# A minibinder for a Bacteroidota LEA-2 domain protein

The target was a late embryogenesis abundant protein LEA-2 subgroup domain-containing protein from Bacteroidota.

Target sequence: MKNKLLLCSYLILSLAMTACRAPKDLEFREYNSVSLDNMSFTSSTLKMNLVYYNPNNFGLELKRTELDIYVDSTFLGHSSQELQVAVPRRDVFTIPLKVELDMKNLLKNGLTTLLNKEVLVRAVGNVKVGKAGVYKNIKVDYSSKQQFSLF

Starting binder: DEEELRELMAEAVLLLLVYRLRVARSGSEGKEETKEAREALVKALESGDPEAIREAMKEARRILEEIEQQ

In silico complex, binder last:
């Protein structure tokens, strides 16, 4: 009888432990609204909207992003944003992205990178996410191939 | 004069970036006109010729305006 109660407790705890799964990655859907924010070549900002889907059964809030953006190992620019983006459970959401471009580096290396048939876009840094006033910084090192040429 | 060329080339690189992103988003990458304009802008940038760069930028902007009106 004592052993059966211990076994039931272990099975219940084991089921509870397996129910605590790691969050699934957000799924990229599209980008839109691509623009440049200024006409000064000493300070240029690339702006766009990123649309994602949250496949998780829980929501959260995106509070801050601090990302370095690379194209084929060439530094494109830095994005540092204070946000209040709701990430609803099992729904789409939009992240506004602003990248402060490194014009010196773009002039040196940007042309070759933009001429590649297929480029590797890499975002490296930290994001701050949370729920109910509890926030955590998460390291990000995300890469995606983008094809800018059809031929 | 060197500064003016540097500024023009920076503007052209930024335009090329926006052009490639918007053409890809619109689904127009396969059109001959959009490919030719992109290649002309790239070629002009490689040449360093300010007049060629300005002409290629003008054509790229015209195509972007057409895409936005569709």
């Amino acid at each position: 009888m004592k052993n059966k109660l211990l076994l039931c407790s272990y099975l219940i705890l084991s089921l509870a432990m397996t129910a605590c799964r790691a969050p699934k990655d957000l799924e990229f859907r599209e980008y839109n609204s691509v623009s440049l924010d200024n006409m000064s070549f000493t300070s240029s900002t690339l702006k766009m909207n990123l649309v994602y889907y949250n496949p998780n059964n829980f929501g959260l809030e995106l509070k801050r992003t601090e990302l370095d953006i690379y194209v084929d190992s060439t530094f494109l620019g830095h994005s540092s944003q204070e946000l209040q983006v709701a990430v609803p459970r099992r729904d789409v959401f939009t992240i506004p992205l602003k990248v402060e471009l490194d014009m010196k580096n773009l002039l040196k290396n940007g042309l070759t990178t933009l001429l590649n048939k297929e480029v590797l876009v890499r975002a490296v840094g930290n994001v701050k996410v949370g729920k109910a006033g509890v926030y955590k910084n998460i390291k990000v090192d995300y890469s995606s191939k983008q094809q800018f040429s059809l031929f | 004069d060197e500064e003016e060329l540097r500024e023009l080339m920076a503007e052209a690189v930024l335009l090329l970036l926006v052009y490639r992103l918007r053409v890809a988003r619109s689904g127009s990458e396969g059109k001959e006109e959009t490919k030719e304009a992109r290649e002309a802008l790239v070629k002009a940038l490689e040449s360093g010729d300010p007049e060629a760069i300005r002409e290629a930028m003008k054509e790229a902007r015209r195509i972007l305006e057409e895409i936005e009106q569709q």

All structures and binding changes described here were computed, not measured in the lab.

## Along the binder's first helix

The first candidate put serine in place of Ala10 and leucine in place of Ala24, and the short version was likely worse binding. In the baseline, Ala10 lay against the target's Phe41 and Leu107, while Ala24 only grazed its Tyr31. A hydroxyl may have suited that greasy patch poorly, or leucine may have been too large, but no reliable complex emerged to distinguish the two.

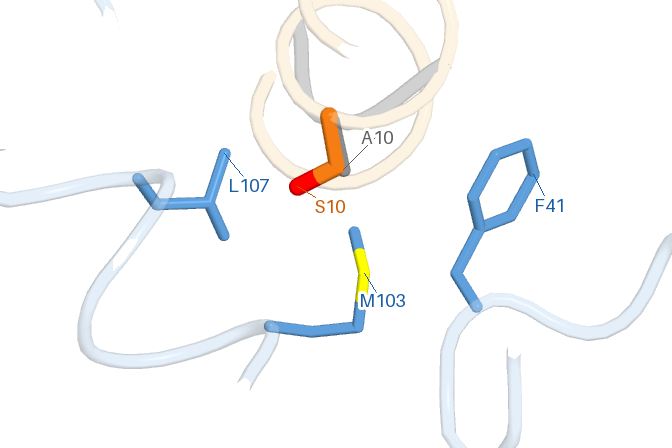
Serine in place of Ala10, overlaid on the earlier pose, with the old side chain gray, the new one orange, and target Phe41, Met103 and Leu107 blue. The close-ups each come from a single predicted structure, whose polar contacts are dashed; only those that persist from model to model count as bonds in the text.

With isoleucine in place of Leu17 and aspartate in place of Gly30, the target was predicted to find an essentially unchanged partner. Isoleucine met the target's Leu114 just as leucine had, and binder position 30, in a loop, stayed at the fringe of the interface. Neither mutation was kept.

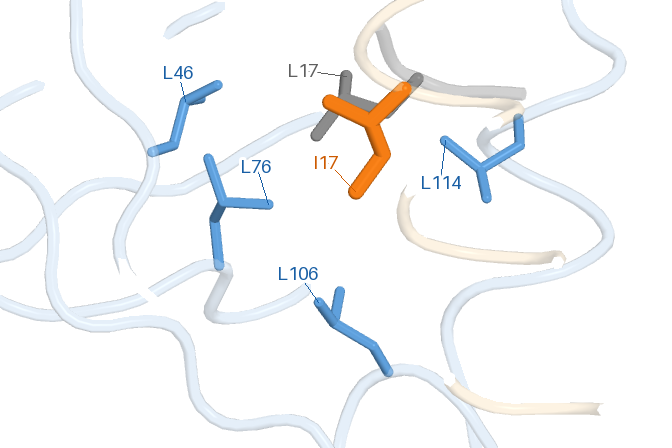
Isoleucine in place of Leu17, with target Leu46, Leu76, Leu106 and Leu114.

After lysine in place of Leu14 and methionine in place of Leu21, modelled binding moved downward. Both leucines had occupied hydrophobic sites, Leu14 against the target's Leu36 and Met103, and Leu21 against its Tyr31, Val34 and Phe148. Burying a charge seemed the likelier problem, though the placement became uncertain and methionine could not be cleared.

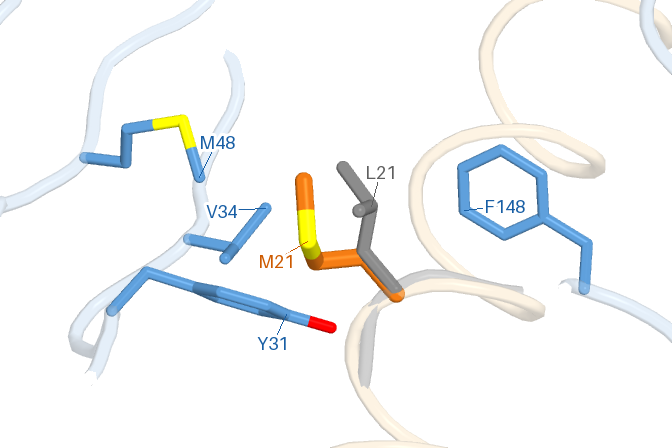
Methionine in place of Leu21, overlaid on the earlier pose, with target Tyr31, Val34, Met48 and Phe148.

Leucine in place of Glu11, together with alanine in place of Leu21, hurt predicted binding. Glu11 had hardly reached the target's Phe41, whereas Leu21 had sat among aromatic rings, its backbone hydrogen-bonded to the target's Tyr31. Alanine could in principle keep that bond but would leave much of the space empty. This remained an inference, as the candidate did not dock convincingly.

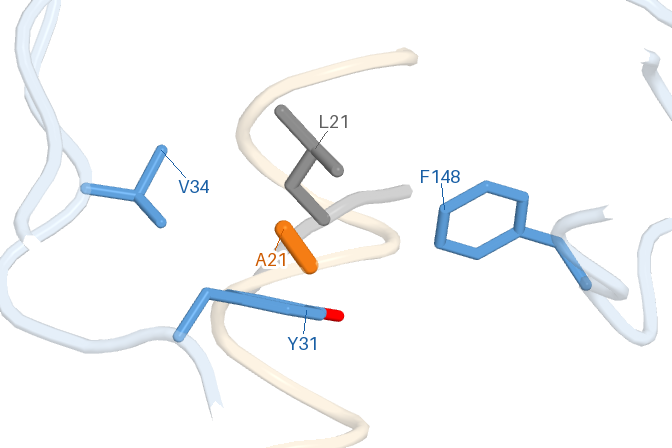
Alanine in place of Leu21, with target Tyr31, Val34 and Phe148.

## Around the target's Met39 and Phe41

With glutamine in place of both Glu11 and Glu46, the target was expected to be held more tightly. Gln11 now rested on the target's Met39 and hydrogen-bonded to its backbone; an amide can donate a hydrogen bond, which a carboxylate cannot. Position 46, on the second helix, still only brushed the target's Leu111 and Leu115. The contacts pointed to Gln11, although removing either charge could have helped. Both mutations entered the baseline.

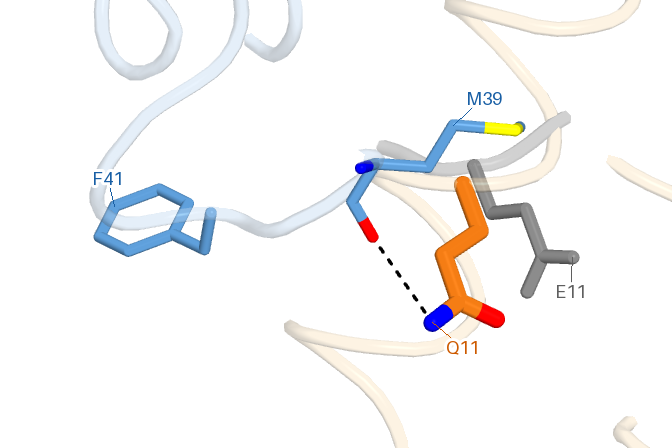
Glutamine in place of Glu11, with target Met39 and Phe41.

For isoleucine in place of Ala10 and tyrosine in place of Val18, the forecast was much worse binding. Ala10 had been tucked against the target's Phe41, and Val18 against its Val34 and Leu36. Both replacements added bulk where the helix already touched the target, and either might have pushed the surfaces apart. The model offered no trustworthy arrangement to check.

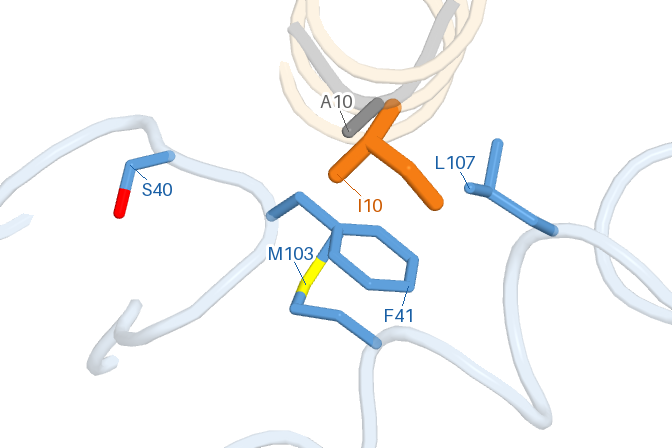
Isoleucine in place of Ala10, overlaid on the earlier pose, with target Ser40, Phe41, Met103 and Leu107.

Given aspartate in place of Ala10 and methionine in place of Glu29, the target was predicted to find a far looser partner. Aspartate would bring a charge up to the ring of the target's Phe41. Glu29, in a binder loop, had leaned on the target's Leu150 and Phe151 and hydrogen-bonded to the latter's backbone, a role methionine's side chain would fill poorly. Either could explain why no dependable complex formed.

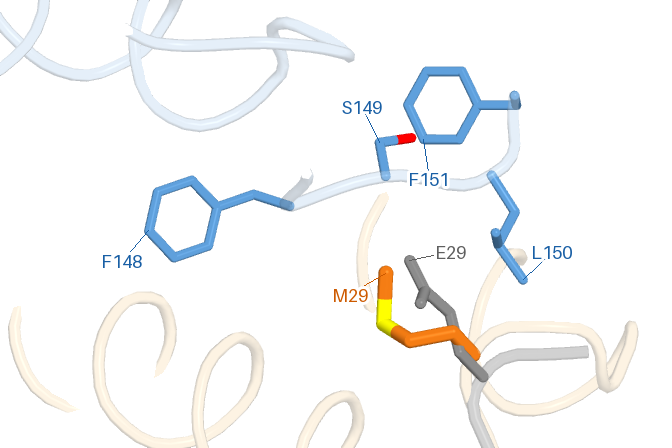
Methionine in place of Glu29, with target Phe148, Ser149, Leu150 and Phe151.

Following leucine in place of Gln11 and valine in place of Ala60, computed binding fell steeply. Leucine could not reproduce glutamine's hydrogen bond to the backbone of the target's Met39. Ala60, on the third helix, had made no consistent target contact, but valine might have disturbed the binder's own fold. With the docking unresolved, neither cause could be singled out.

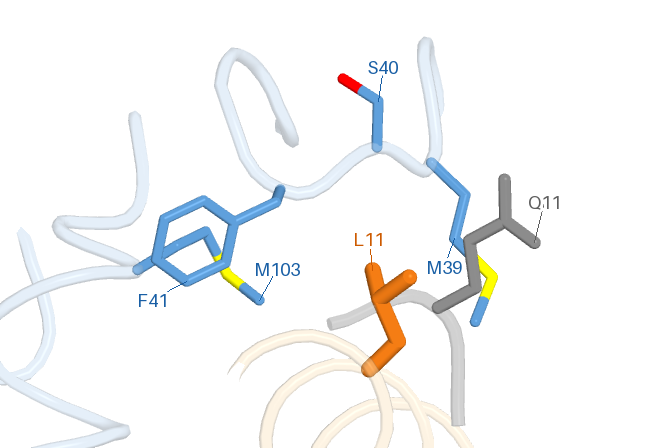
Leucine in place of Gln11, with target Met39, Ser40, Phe41 and Met103.

## The target's Tyr31 to Leu36 stretch and its surroundings

Leucine in place of Val18, paired with isoleucine in place of Leu45, greatly helped predicted binding. Leu18 kept valine's contacts with the target's Val34 and Leu36 and also reached Ser35, while the binder's Arg25 picked up the target's Asn32. Ile45 met the target's Leu111 as before. Leucine's extra reach and stronger helical preference offered a plausible explanation, though the mutations were not tested separately. Both were carried forward.

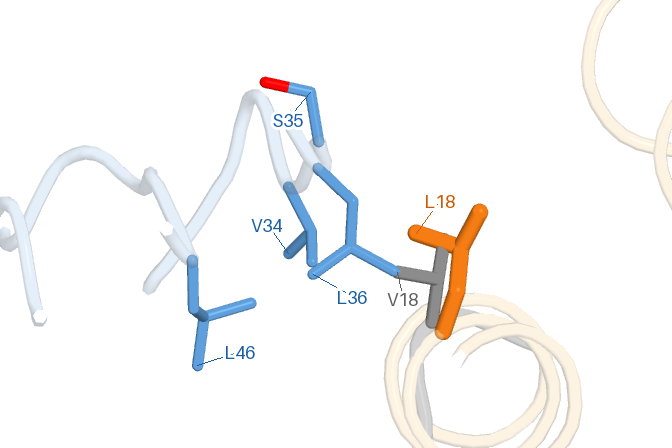
Leucine in place of Val18, with target Val34, Ser35, Leu36 and Leu46.

With serine in place of Arg25 and leucine in place of Gln46, the model had the target held more weakly. Arginine's long side chain had lain across the target's Tyr31 and Asn32; serine kept Tyr31 and hydrogen-bonded to its backbone, but lost Asn32. Position 46 shifted from the target's Leu111 to Leu115, and the binder's Val42 also let go of Leu111. Thinner coverage at either site may have been responsible.

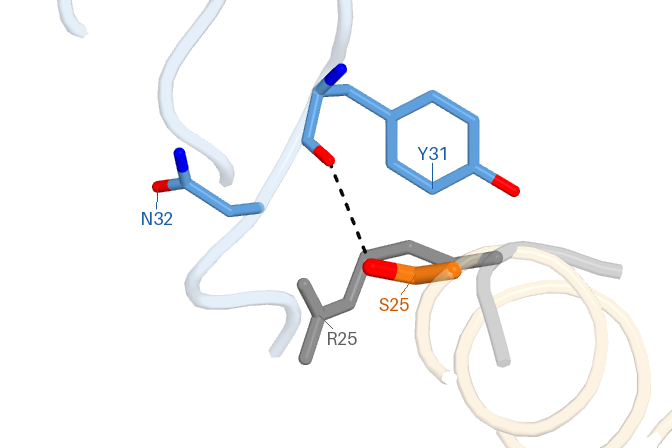
Serine in place of Arg25, with target Tyr31 and Asn32.

The verdict on aspartate in place of Ala10 and alanine in place of Leu14 was likely much worse binding. Leu14 had spanned the target's Leu36, Met39, Ser44 and Met103, which a methyl group could hardly do. Aspartate again set a charge beside the target's Phe41 and Leu107. Neighbouring turns of the helix thus probably lost their hydrophobic fit together, and no credible binding mode remained.

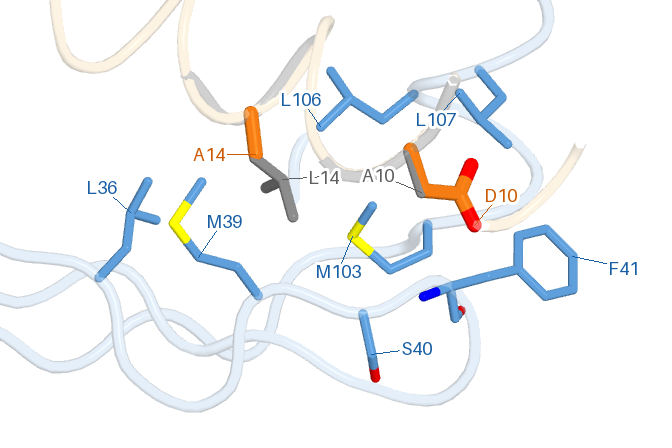
Alanine in place of Leu14 and aspartate in place of Ala10, overlaid on the earlier pose, with target Leu36, Met39, Phe41, Met103 and Leu107.

Valine in place of Leu17 and phenylalanine in place of Leu18 made the binder a far looser partner in the prediction. Valine would shorten the reach toward the target's Leu114, while phenylalanine would press a rigid ring against its Val34, Ser35 and Leu36. The complex could not be placed reliably, as with tyrosine at position 18, which suggested limited room for aromatics, although neither ring was tried alone.

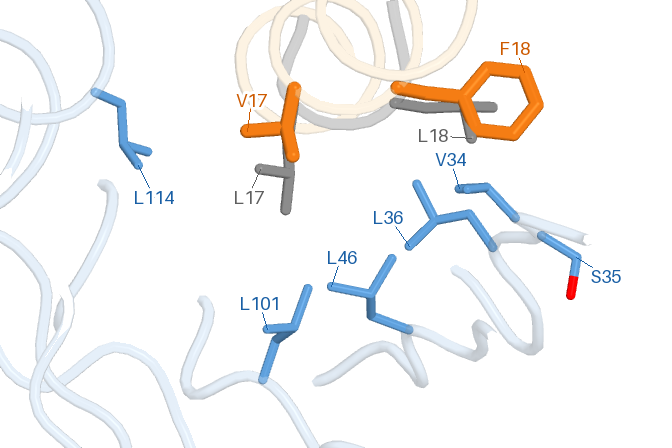
Phenylalanine in place of Leu18 and valine in place of Leu17, with target Val34, Ser35, Leu36 and Leu114.

## The target's helical leucines and neighbouring loops

After isoleucine in place of Val13 and tyrosine in place of Arg38, modelled binding moved upward. Ile13 retained the target's Leu106 and Leu107, perhaps fitting more snugly with its extra carbon. Arg38 had made no lasting contact, whereas Tyr38 laid its ring against the target's Phe151. The binder's Arg20 and Val23 also gained the target's Leu150, although contacts elsewhere were traded, including the loss of Asn32 by Arg25. Better coverage of the target's hydrophobic tail was a reasonable explanation, and the pair joined the baseline.

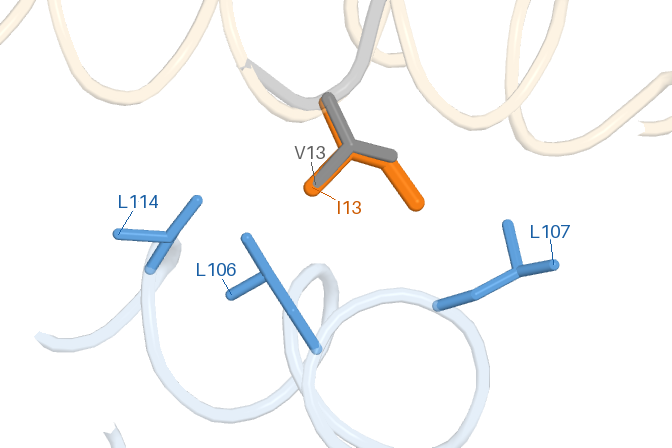
Isoleucine in place of Val13, with target Leu106, Leu107 and Leu114.

Isoleucine in place of Leu17, this time with arginine in place of Glu36, hurt computed binding. Ile17 still touched the target's Leu114, and binder position 36 stayed clear of the interface, but Arg6 lost the target's Leu107 and Ile13 lost its Leu106. Because Ile17 had appeared in a neutral candidate earlier, the charge reversal or the altered surroundings may have mattered; the contacts did not settle it.

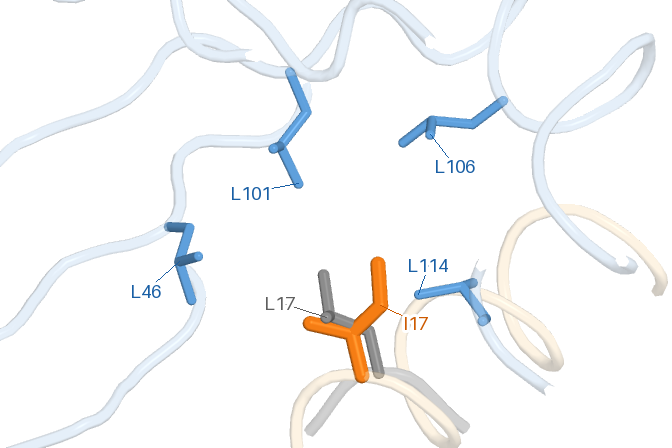
Isoleucine in place of Leu17, with target Leu46, Leu101, Leu106 and Leu114.

With glycine in place of Leu14 and lysine in place of Arg22, a weaker hold on the target was expected. Glycine barely approached the target's Leu36, Met39 and Met103, and lysine touched Val34 without arginine's hydrogen bond to its backbone. Neighbouring binder residues found new contacts, but Glu7 and Gln11 lost their hydrogen bonds to the target's Ser40 and Met39. Emptying the site had probably let the helix settle differently. That a pose survived even glycine hinted that Asp10 had contributed to the larger drop seen with Ala14.

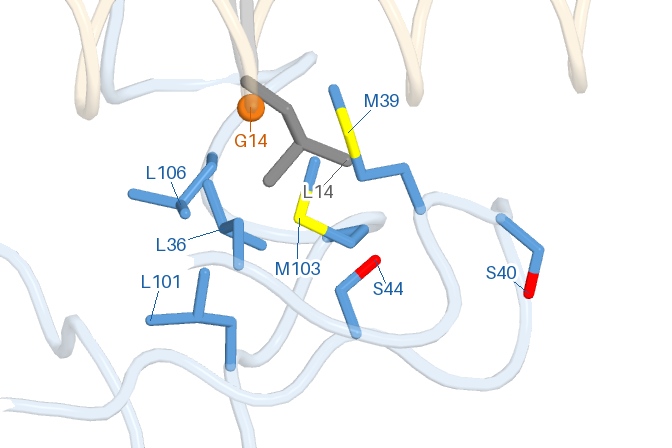
Glycine in place of Leu14, with target Leu36, Met39, Ser44, Met103 and Leu106.

Arginine in place of Glu7 and methionine in place of Ala10 came out as likely much worse binding. Glu7 had hydrogen-bonded to the target's Ser40 and the backbone of Phe41, and arginine, a donor, could not stand in for a carboxylate acceptor. Methionine may also have crowded the target's Phe41. The model found no convincing complex, leaving the two effects entangled.

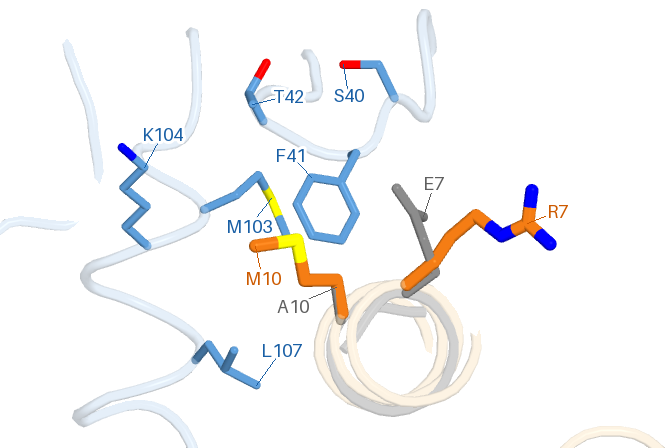
Methionine in place of Ala10 and arginine in place of Glu7, with target Ser40, Phe41, Thr42 and Leu107.

## The binding surface as a whole

The best design was the baseline carrying Gln11, Ile13, Leu18, Tyr38, Ile45 and Gln46. Its interface was modelled with confidence, and it was predicted to bind far better than the starting binder.

Final binder: DEEELRELMAQAILLLLLYRLRVARSGSEGKEETKEAYEALVKAIQSGDPEAIREAMKEARRILEEIEQQ

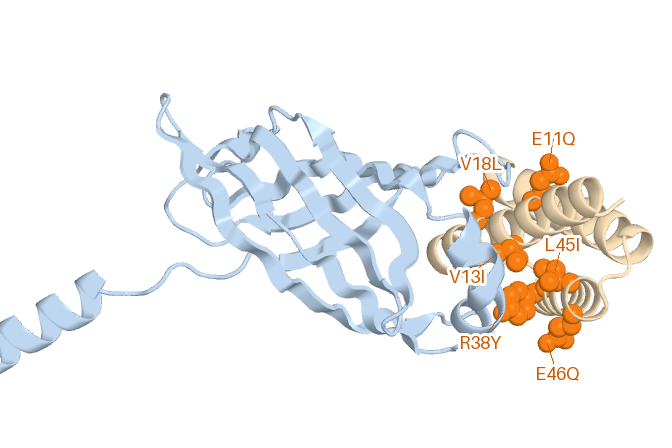
The final complex, with the target pale blue, the binder pale orange and side chains that differ from the start as orange spheres.

The predictions favored an aliphatic stripe along the binder's first helix: Ile13 on the target's Leu106 and Leu107, Leu14 between its Leu36 and Met103, Leu17 on Leu114, Leu18 on Val34 and Leu36, and Leu21 among Tyr31, Val34 and Phe148. From the second helix, they favored aromatic Tyr38 on the target's Phe151, with Val42 and Ile45 covering its Leu115 and Leu111.

Around that core, the favored design used polar side chains to engage the target's backbone: Glu7 at Phe41, Gln11 at Met39, Arg20 at Leu114 and Asn116, Arg22 at Val34, and Arg25 at Tyr31, with a salt bridge to the target's Glu30.

Binder position 10 appeared to need alanine, since every candidate with a polar, charged or bulkier replacement fared worse. The predictions also argued against aromatics at 18, leucine at 11, charge at 14, and shrinking 14, 21 or 25. Because mutations always came in pairs, each of these preferences remained an inference.